Sequence changes in a nanobody designed against a DinB-like protein

The target is a DinB-like domain-containing protein from Bacillota: MRRYKQRGIIMKENILFQLDMCWQLYLYHMNDLKEAEALWVFNSSGLQVYKQEEGWCIDWPETESYESGPPSIAWTLWHIIYWWSTALDYNFDKGTLKKEDIPWPGSVEKAKATINFLHDKWVSYLIDLSDADYLSKQYAKWPLSDRNFSDTALWLNGELMKNAAEIGYGRFLYRTCAK

The starting nanobody, numbered sequentially along its chain, is: QVQLVESGGGLVQPGGSLRLSCAASGSSSILGRTGWYRQAPGKQRELVAHILSVGGTDYADSVKGRFTISRDNAKNTVYLQMNSLKPEDTAVYYCNERRRRYDSSISRIVDVYDSWGQGTQVTVSS

A model of the two together, with the target as the first chain:
């Protein structure tokens, strides 16, 4: 009788694989992204980043409406910075970061650099956590407060996939609609 | 490449204290796993304590309750506080830092670096 050596699915490695798939899609859509393209909105009511007296500001929606149209790509990039910074702070640091502490970096190139740093830091943490840590609530304080860390990591993979797709779609709209 | 510099070793009486430092330079501010190892004459190098990138710690049974590993990210430095020192703690102490990443081209976790310091002598005289 043959003895089957069954390898279970390693949760950490599958989470990292999915994260990398999302990351490669993000990188693909970010390739050669120009400042004017990133700041473009289909509708003037779309969520945006703005230069003001004391620096950059961002729109934060009170309510969402389809009539506002899609946000700018720059706002989507800021939103990636927001949720990755918040996840790192609340799950692994002091948990004191507020959205007002997270400005638009000022350019596409600075946003890329910030997002690359956040990605590398997050991946480093995912690699170092044990299987028991993934099944624990210890590192799962934001955005999901009553679930284990594996659910939090999977949620954030989904967020990155969503944002990468939004960037790509925004570029299609820009190239066809923004003269 | 990360360069690691240990300091804080020396001669101390039994029951005394020392604090070892491992300062990292030459790479990004993202630190990996840092560990302290020791090697007594004629013995194999052994793990004393480690601190993960996320801050979790673990200790060899022989040092639990006496040694504390900690990290100051602003200074890129890892410390080993050694209290209640015994003659058996006499050794060369080495720090090690291992950082890993995910390599998309082969779908595997790979080392970015696995670096060692030159070591610092700790001598507990009876």
């Amino acid at each position: 009788m043959r003895r089957y050596k069954q390898r279970g699915i390693i949760m950490k490695e599958n989470i990292l694989f999915q994260l990398d798939m999302c990351w490669q899609l993000y990188l693909y859509h970010m390739n050669d992204l120009k400042e004017a393209e990133a700041l473009w909105v289909f509708n003037s009511s779309g969520l945006q980043v703005y230069k003001q007296e004391e620096g950059w500001c961002i729109d934060w929606p009170e309510t969402e409406s389809y009539e506002s149209g899609p946000p700018s790509i720059a706002w989507t990039l800021w939103h990636i910075i927001y949720w990755w910074s918040t996840a790192l702070d609340y799950n692994f640091d002091k948990g004191t970061l507020k959205k007002e502490d997270i400005p638009w970096p000022g350019s596409v190139e600075k946003a890329k650099a910030t997002i690359n740093f956040l990605h590398d830091k997050w991946v480093s943490y995912l690699i170092d956590l044990s299987d028991a840590d993934y099944l624990s609530k210890q590192y799962a304080k934001w955005p999901l407060s009553d679930r284990n860390f594996s659910d939090t990591a999977l949620w954030l993979n989904g967020e990155l996939m969503k944002n990468a797709a939004e960037i790509g779609y925004g570029r299609f709209l820009y190239r066809t609609c923004a003269k | 490449q990360v360069q690691l510099v240990e300091s804080g070793g020396g001669l101390v009486q039994p029951g005394g204290s020392l604090r070892l430092s491992c300062a990292a330079s030459g790479s990004s501010s993202i630190l990996g796993r840092t560990g302290w190892y020791r090697q007594a004459p004629g013995k194999q190098r052994e793990l004393v304590a480690h601190i993960l990138s996320v801050g979790g710690t673990d200790y060899a049974d022989s040092v639990k309750g006496r040694f504390t590993i900690s990290r100051d990210n602003a200074k890129n430095t890892v410390y080993l506080q050694m209290n209640s020192l015994k003659p058996e703690d006499t050794a060369v102490y080495y720090c090690n830092e291992r950082r890993r990443r995910y390599d998309s081209s082969i779908s595997r976790i790979v080392d970015v670096y696995d670096s060692w310091g030159q070591g610092t002598q700790v001598t507990v005289s009876s």

No affinity experiments lie behind these results; the structures and the binding outcomes are all predictions.

1. The first mutant was R101Q, in the binder's CDR3 loop, where the arginine only grazed the target's I127. Should R101Q be adopted, the target would be expected to be held more weakly. The mutant could not be placed on the target with confidence, and losing so slight a contact does not explain that. The starting design remained the parent, the best design so far and the base for the next mutant.

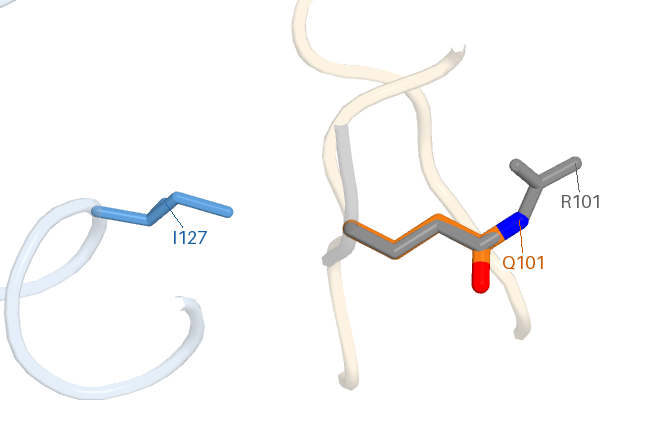
R101Q beside the target's I127, with the old side chain in gray, the new one in orange and target residues in blue. Each close-up shows one of several predicted models, with close polar atoms joined by dashes; the discussion ignores those that don't recur across predictions.

2. Y102W changed the neighboring CDR3 residue, a tyrosine that lay against the target's L16 and D20. Relative to the parent, Y102W seemed to favor complex formation in the prediction. The tryptophan kept those contacts, reached E13 and F17, and formed a hydrogen bond to D20. Its larger ring system probably covered more of this partly hydrophobic helix face. Elsewhere, the binder's V54 picked up the target's Y139. There were costs too: the binder's R100 lost its salt bridge to D128 and came near the like-charged K12, and the binder's S104 lost its hydrogen bond to Q24. This mutant became the parent.

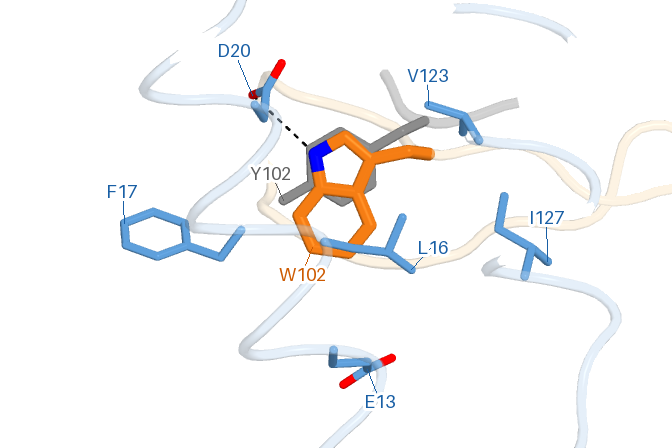
Y102W among the target's E13, L16, F17, D20, V123 and I127.

3. I109F put an aromatic ring in place of a CDR3 isoleucine that rested on the target's L16 and I127. The replacement likely made the nanobody a much looser binder than the parent, according to the modelling. No reliable pose emerged. Both side chains are hydrophobic, so the trouble may have been shape, with a broad, rigid ring fitting poorly where a compact branched group had sat. I109 was kept.

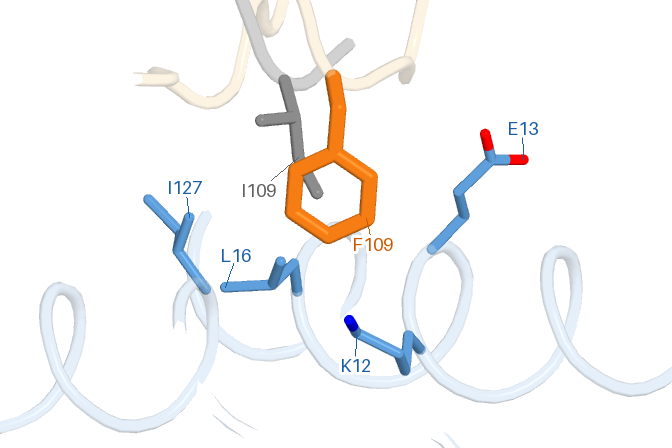
I109F with the target's K12, E13, L16 and I127.

4. G56L added a side chain in CDR2, where the glycine had only brushed Y139 in a target loop. The computed binding call for G56L was essentially no change. The leucine did pack against Y139, but the binder's V54 stopped doing so. One contact appears to have been traded for another, and the parent stayed as it was.

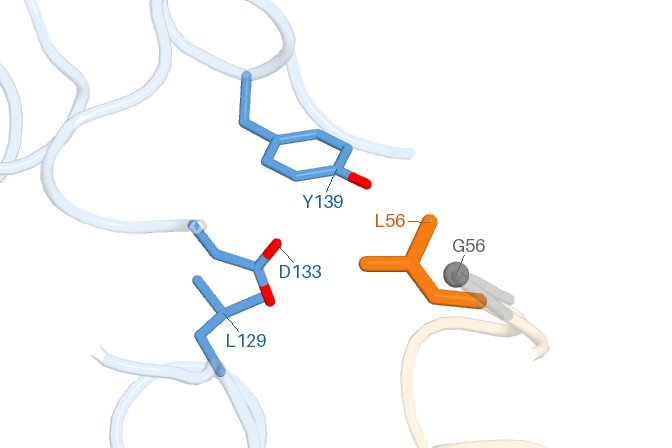
G56L near the target's L129, D133 and Y139.

5. R101Y+W102Y+I106T+D111K altered four CDR3 positions. In the parent, R101 skimmed the target's I127, while W102 covered E13, L16, F17 and D20 and hydrogen-bonded to D20. I106 and D111 had no consistent contact with the target. Following these replacements, the nanobody was predicted to bind far more weakly, and its position on the target became uncertain. Giving up the tryptophan probably contributed, given mutant 2, but the other changes, including a charge reversal at 111, could have disturbed the loop as well. None was carried forward.

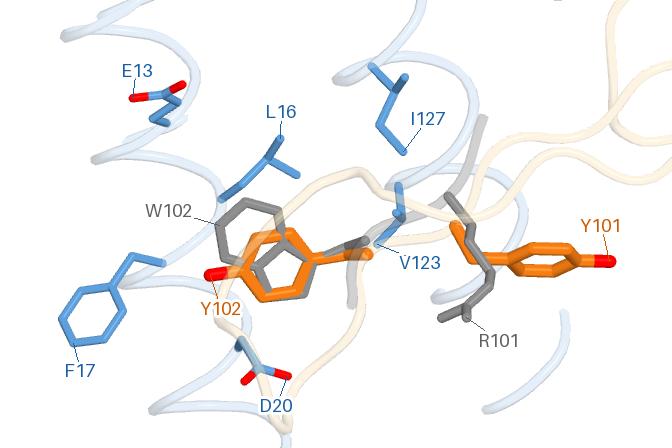
W102Y and R101Y with the target's E13, L16, F17, D20, V123 and I127.

6. S29W+S53A+V54P+R101I touched all three CDRs. S29 in CDR1 made no steady contact. In CDR2, S53 hydrogen-bonded to the target's D128, with the backbone also taking part, and V54 sat against F92, Y125 and Y139. R101 still lay at the fringe of I127. With these replacements, the modelled association seemed to improve. W29 settled on the target's F117. A53 kept the backbone bond to D128 and packed against S124, Y125 and D128, while P54 contacted F92, Y125, D128 and L129. I101 stayed as peripheral as the arginine had been. Elsewhere in the binder, L31 gained a backbone hydrogen bond to S124, and S104 regained its bond to Q24. R100 recovered its D128 salt bridge and moved away from K12, though it lost a bond to the I127 backbone. Compact nonpolar residues may have seated CDR2 better on this aromatic patch, but no single replacement could be credited. All four passed into the new parent.

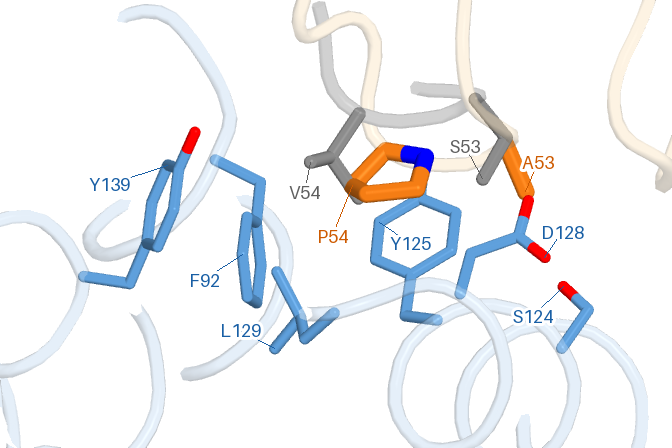
V54P and S53A with the target's F92, S124, Y125, D128, L129 and Y139.

7. S28N changed a CDR1 serine that had no stable contact with the target. Should S28N be adopted, the target would be expected to be held about equally tightly. The asparagine found no partner either. The binder's I30 gained contact with F117, while its A53 lost contact with S124. Exchanging small polar residues outside the interface apparently mattered little, and S28 stayed.

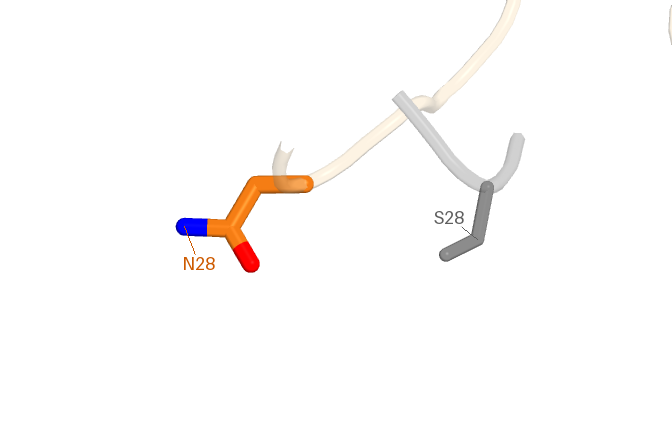
S28N, with the old binder laid onto the new pose and no target residue close enough to draw.

8. G32S+G56S replaced two glycines. G32 in CDR1 lightly touched the target's D128, and G56 in CDR2 by now had no steady contact. Relative to the parent, the pair seemed to favor the computed complex. S32 made no lasting contact, and S56 only grazed Y139. The binder's I30 gained packing on F117, but its L31 lost the backbone bond to S124 and its P54 lost contact with D128. These shifts do not clearly account for the gain. Serine allows fewer backbone conformations than glycine, so one or both loops may have been steadied. Both serines were carried forward.

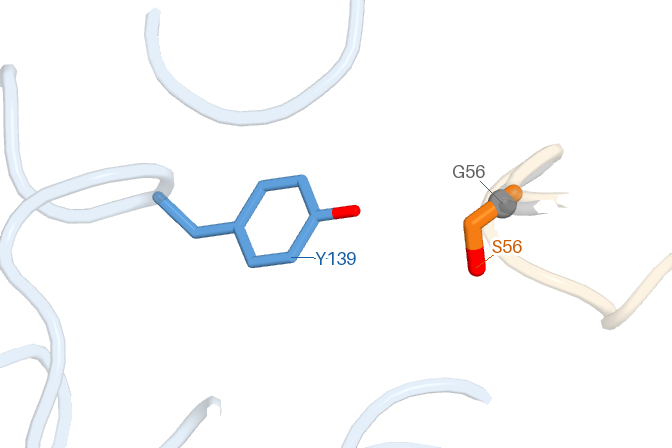
G56S beside the target's Y139.

9. R33H+A53W+W102R+S104W reached across the interface. R33 in CDR1 was in marginal contact with the target's D128, and A53 lay against S124, Y125 and D128, with its backbone bonded to D128. In CDR3, W102 covered E13, L16, F17 and D20, and S104 hydrogen-bonded to D20 and Q24. By prediction, the combination likely made a far looser binder. It gave no trustworthy pose. Two small residues at close contacts had become tryptophans, inviting clashes, while the existing tryptophan had been removed. Any of the changes could have contributed, and the parent was retained.

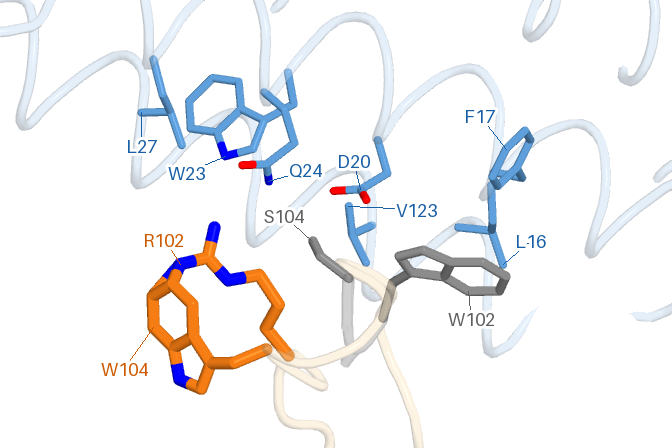
W102R and S104W, with the mutant laid onto the earlier design's pose, near the target's L16, F17, D20, W23, Q24, L27 and V123.

10. R100K+W102Y made two conservative changes in CDR3. R100 packed against the target's I127 and formed a salt bridge with D128, while W102 spanned E13, L16, F17 and D20. The predicted binding call for the pair was a loss. K100 kept the I127 contact but not the salt bridge, and Y102 no longer reached E13. The binder's P54 regained contact with D128. Lysine keeps the charge but lacks arginine's reach and broad hydrogen-bonding tip, and tyrosine covers less surface than tryptophan, so both replacements may have cost something. Neither was kept.

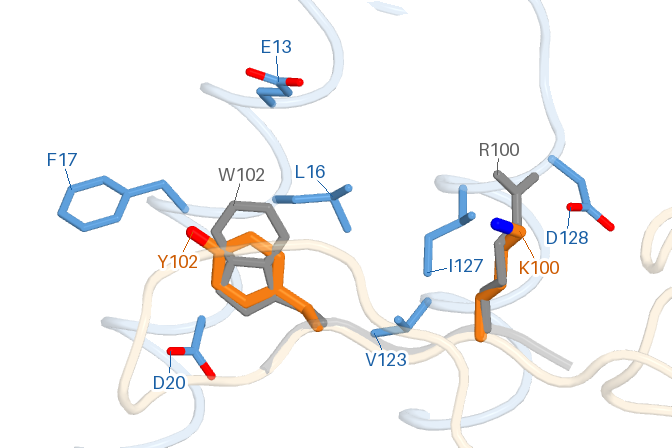
W102Y and R100K with the target's E13, L16, F17, D20, V123, I127 and D128.

11. A53P+W102Y paired the same tyrosine with a CDR2 change. A53 touched the target's S124, Y125 and D128 and made a backbone hydrogen bond to D128, and W102 lay across E13, L16, F17 and D20. Following A53P+W102Y, the nanobody was predicted to bind more weakly. P53 packed against the same residues, but its backbone bond went to Y125 instead, consistent with proline having no amide hydrogen to donate. Y102 again missed E13. The tyrosine alone might explain the decline, so the proline's share remained unclear. The parent was unchanged.

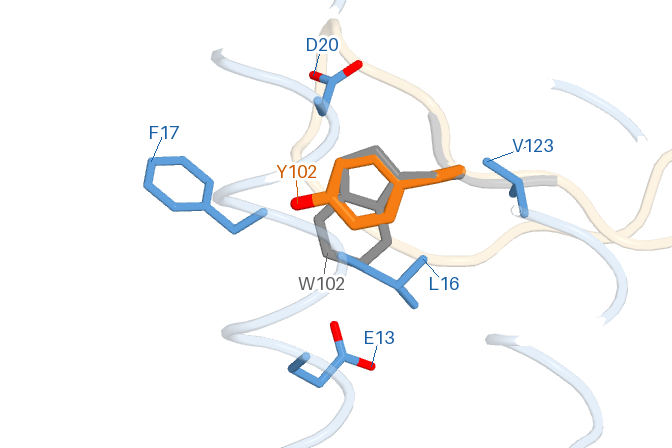
W102Y with the target's E13, L16, F17, D20 and V123.

12. W29I revisited CDR1, where the tryptophan had once touched the target's F117 but no longer held any steady contact. With W29I, the association seemed to improve in the model. The isoleucine had no steady contact either. However, the binder's L31 recovered its backbone hydrogen bond to S124, and its P54 again packed against D128. The benefit was probably indirect, perhaps because removing an unengaged bulky ring let the neighboring residues settle. This mutant became the parent.

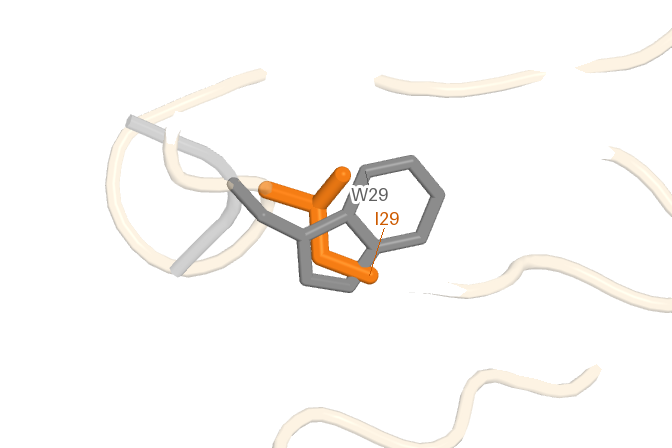
W29I, with no target residue close enough to draw.

13. W102L put an aliphatic side chain in place of the CDR3 ring that covered the target's E13, L16, F17 and D20. Should W102L be adopted, the target would be expected to be held more weakly. Leucine reached only L16 and D20. As a single replacement, it gave good evidence that hydrophobic character was not enough here and that the breadth of the tryptophan probably mattered. W102 stayed.

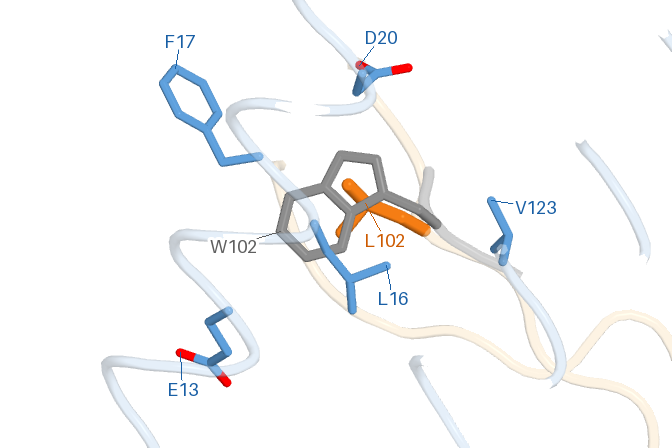
W102L with the target's E13, L16, F17, D20 and V123.

14. L52R+A53I changed adjacent CDR2 residues. L52 rested on the target's D128, and A53 packed against S124 and Y125 while bonding to D128 through its backbone. Relative to the parent, the pair seemed to disfavor complex formation in the prediction. R52 gave up the D128 contact for a salt bridge with D133. I53 kept the alanine's contacts and added packing on D128. Farther away, the binder's L31 lost its backbone bond to S124, and its R99 lost a salt bridge to D120. The larger side chains may have shifted the nanobody enough to spoil those interactions, though their effects could not be separated. Neither was carried forward.

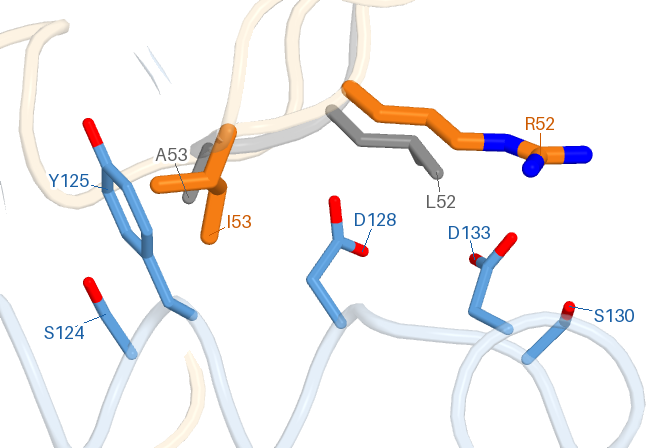
A53I and L52R with the target's S124, Y125, D128, S130 and D133.

15. W102R+S104T changed two CDR3 residues facing the same target helix. W102 covered E13, L16, F17 and D20, and S104 hydrogen-bonded to D20 and Q24. In the modelling, these replacements likely made the nanobody a much looser binder. R102 formed salt bridges with E13 and D20 and packed against L16 and D20, but lost F17. T104 touched D20 without making the serine's hydrogen bonds. Exposed salt bridges often gain little over contact with water, and here they apparently could not repay the lost ring packing and hydrogen bonds. The parent was kept.

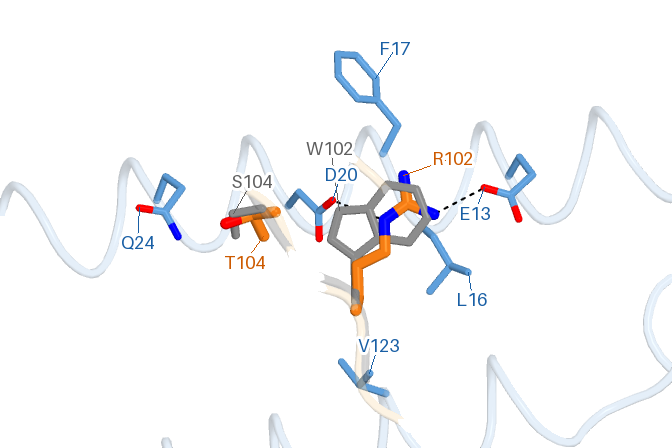
W102R and S104T with the target's E13, L16, F17, D20, Q24 and V123.

The best design overall was mutant 12, which differed from the start by S29I+G32S+S53A+V54P+G56S+R101I+Y102W. It was predicted to bind far better than the starting nanobody, with a confidently modelled interface.

Its sequence is: QVQLVESGGGLVQPGGSLRLSCAASGSSIILSRTGWYRQAPGKQRELVAHILAPGSTDYADSVKGRFTISRDNAKNTVYLQMNSLKPEDTAVYYCNERRRIWDSSISRIVDVYDSWGQGTQVTVSS

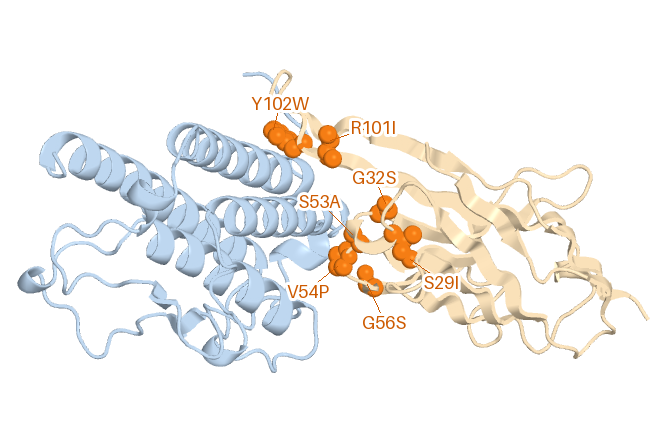
The whole final complex, with the target in pale blue, the binder in pale orange and the side chains that differ from the start as orange spheres.

For this target, the predictions favored a CDR3 that combined broad packing with well-placed polar contacts. Binder position 102 did best with tryptophan, spread over the target's E13, L16, F17 and D20; tyrosine and leucine covered less. Position 109 preferred isoleucine to phenylalanine against L16 and I127. Serine at 104 bonded to D20 and Q24, and arginine at 100 linked I127 packing to a D128 salt bridge, although these two were only replaced alongside other residues.

In CDR2, the favored designs had a small residue at 53, with its backbone free to bond to the target's D128, and a compact proline at 54 against F92, Y125 and L129. D128 was a hub in the final model, also contacted by the binder's R33 and L52. The binder's I30 on F117, L31 on D120, K121 and S124, and R99 paired with D120 completed the interface, though these positions were never varied.

The predictions argued against shrinking W102, adding bulk at 53, 104 or 109, and trading established packing and hydrogen bonds for new salt bridges. They also suggested that residues with little or no target contact deserve attention: isoleucine at 29 and the serine pair at 32 and 56 improved predicted binding, whereas glutamine at 101 weakened it.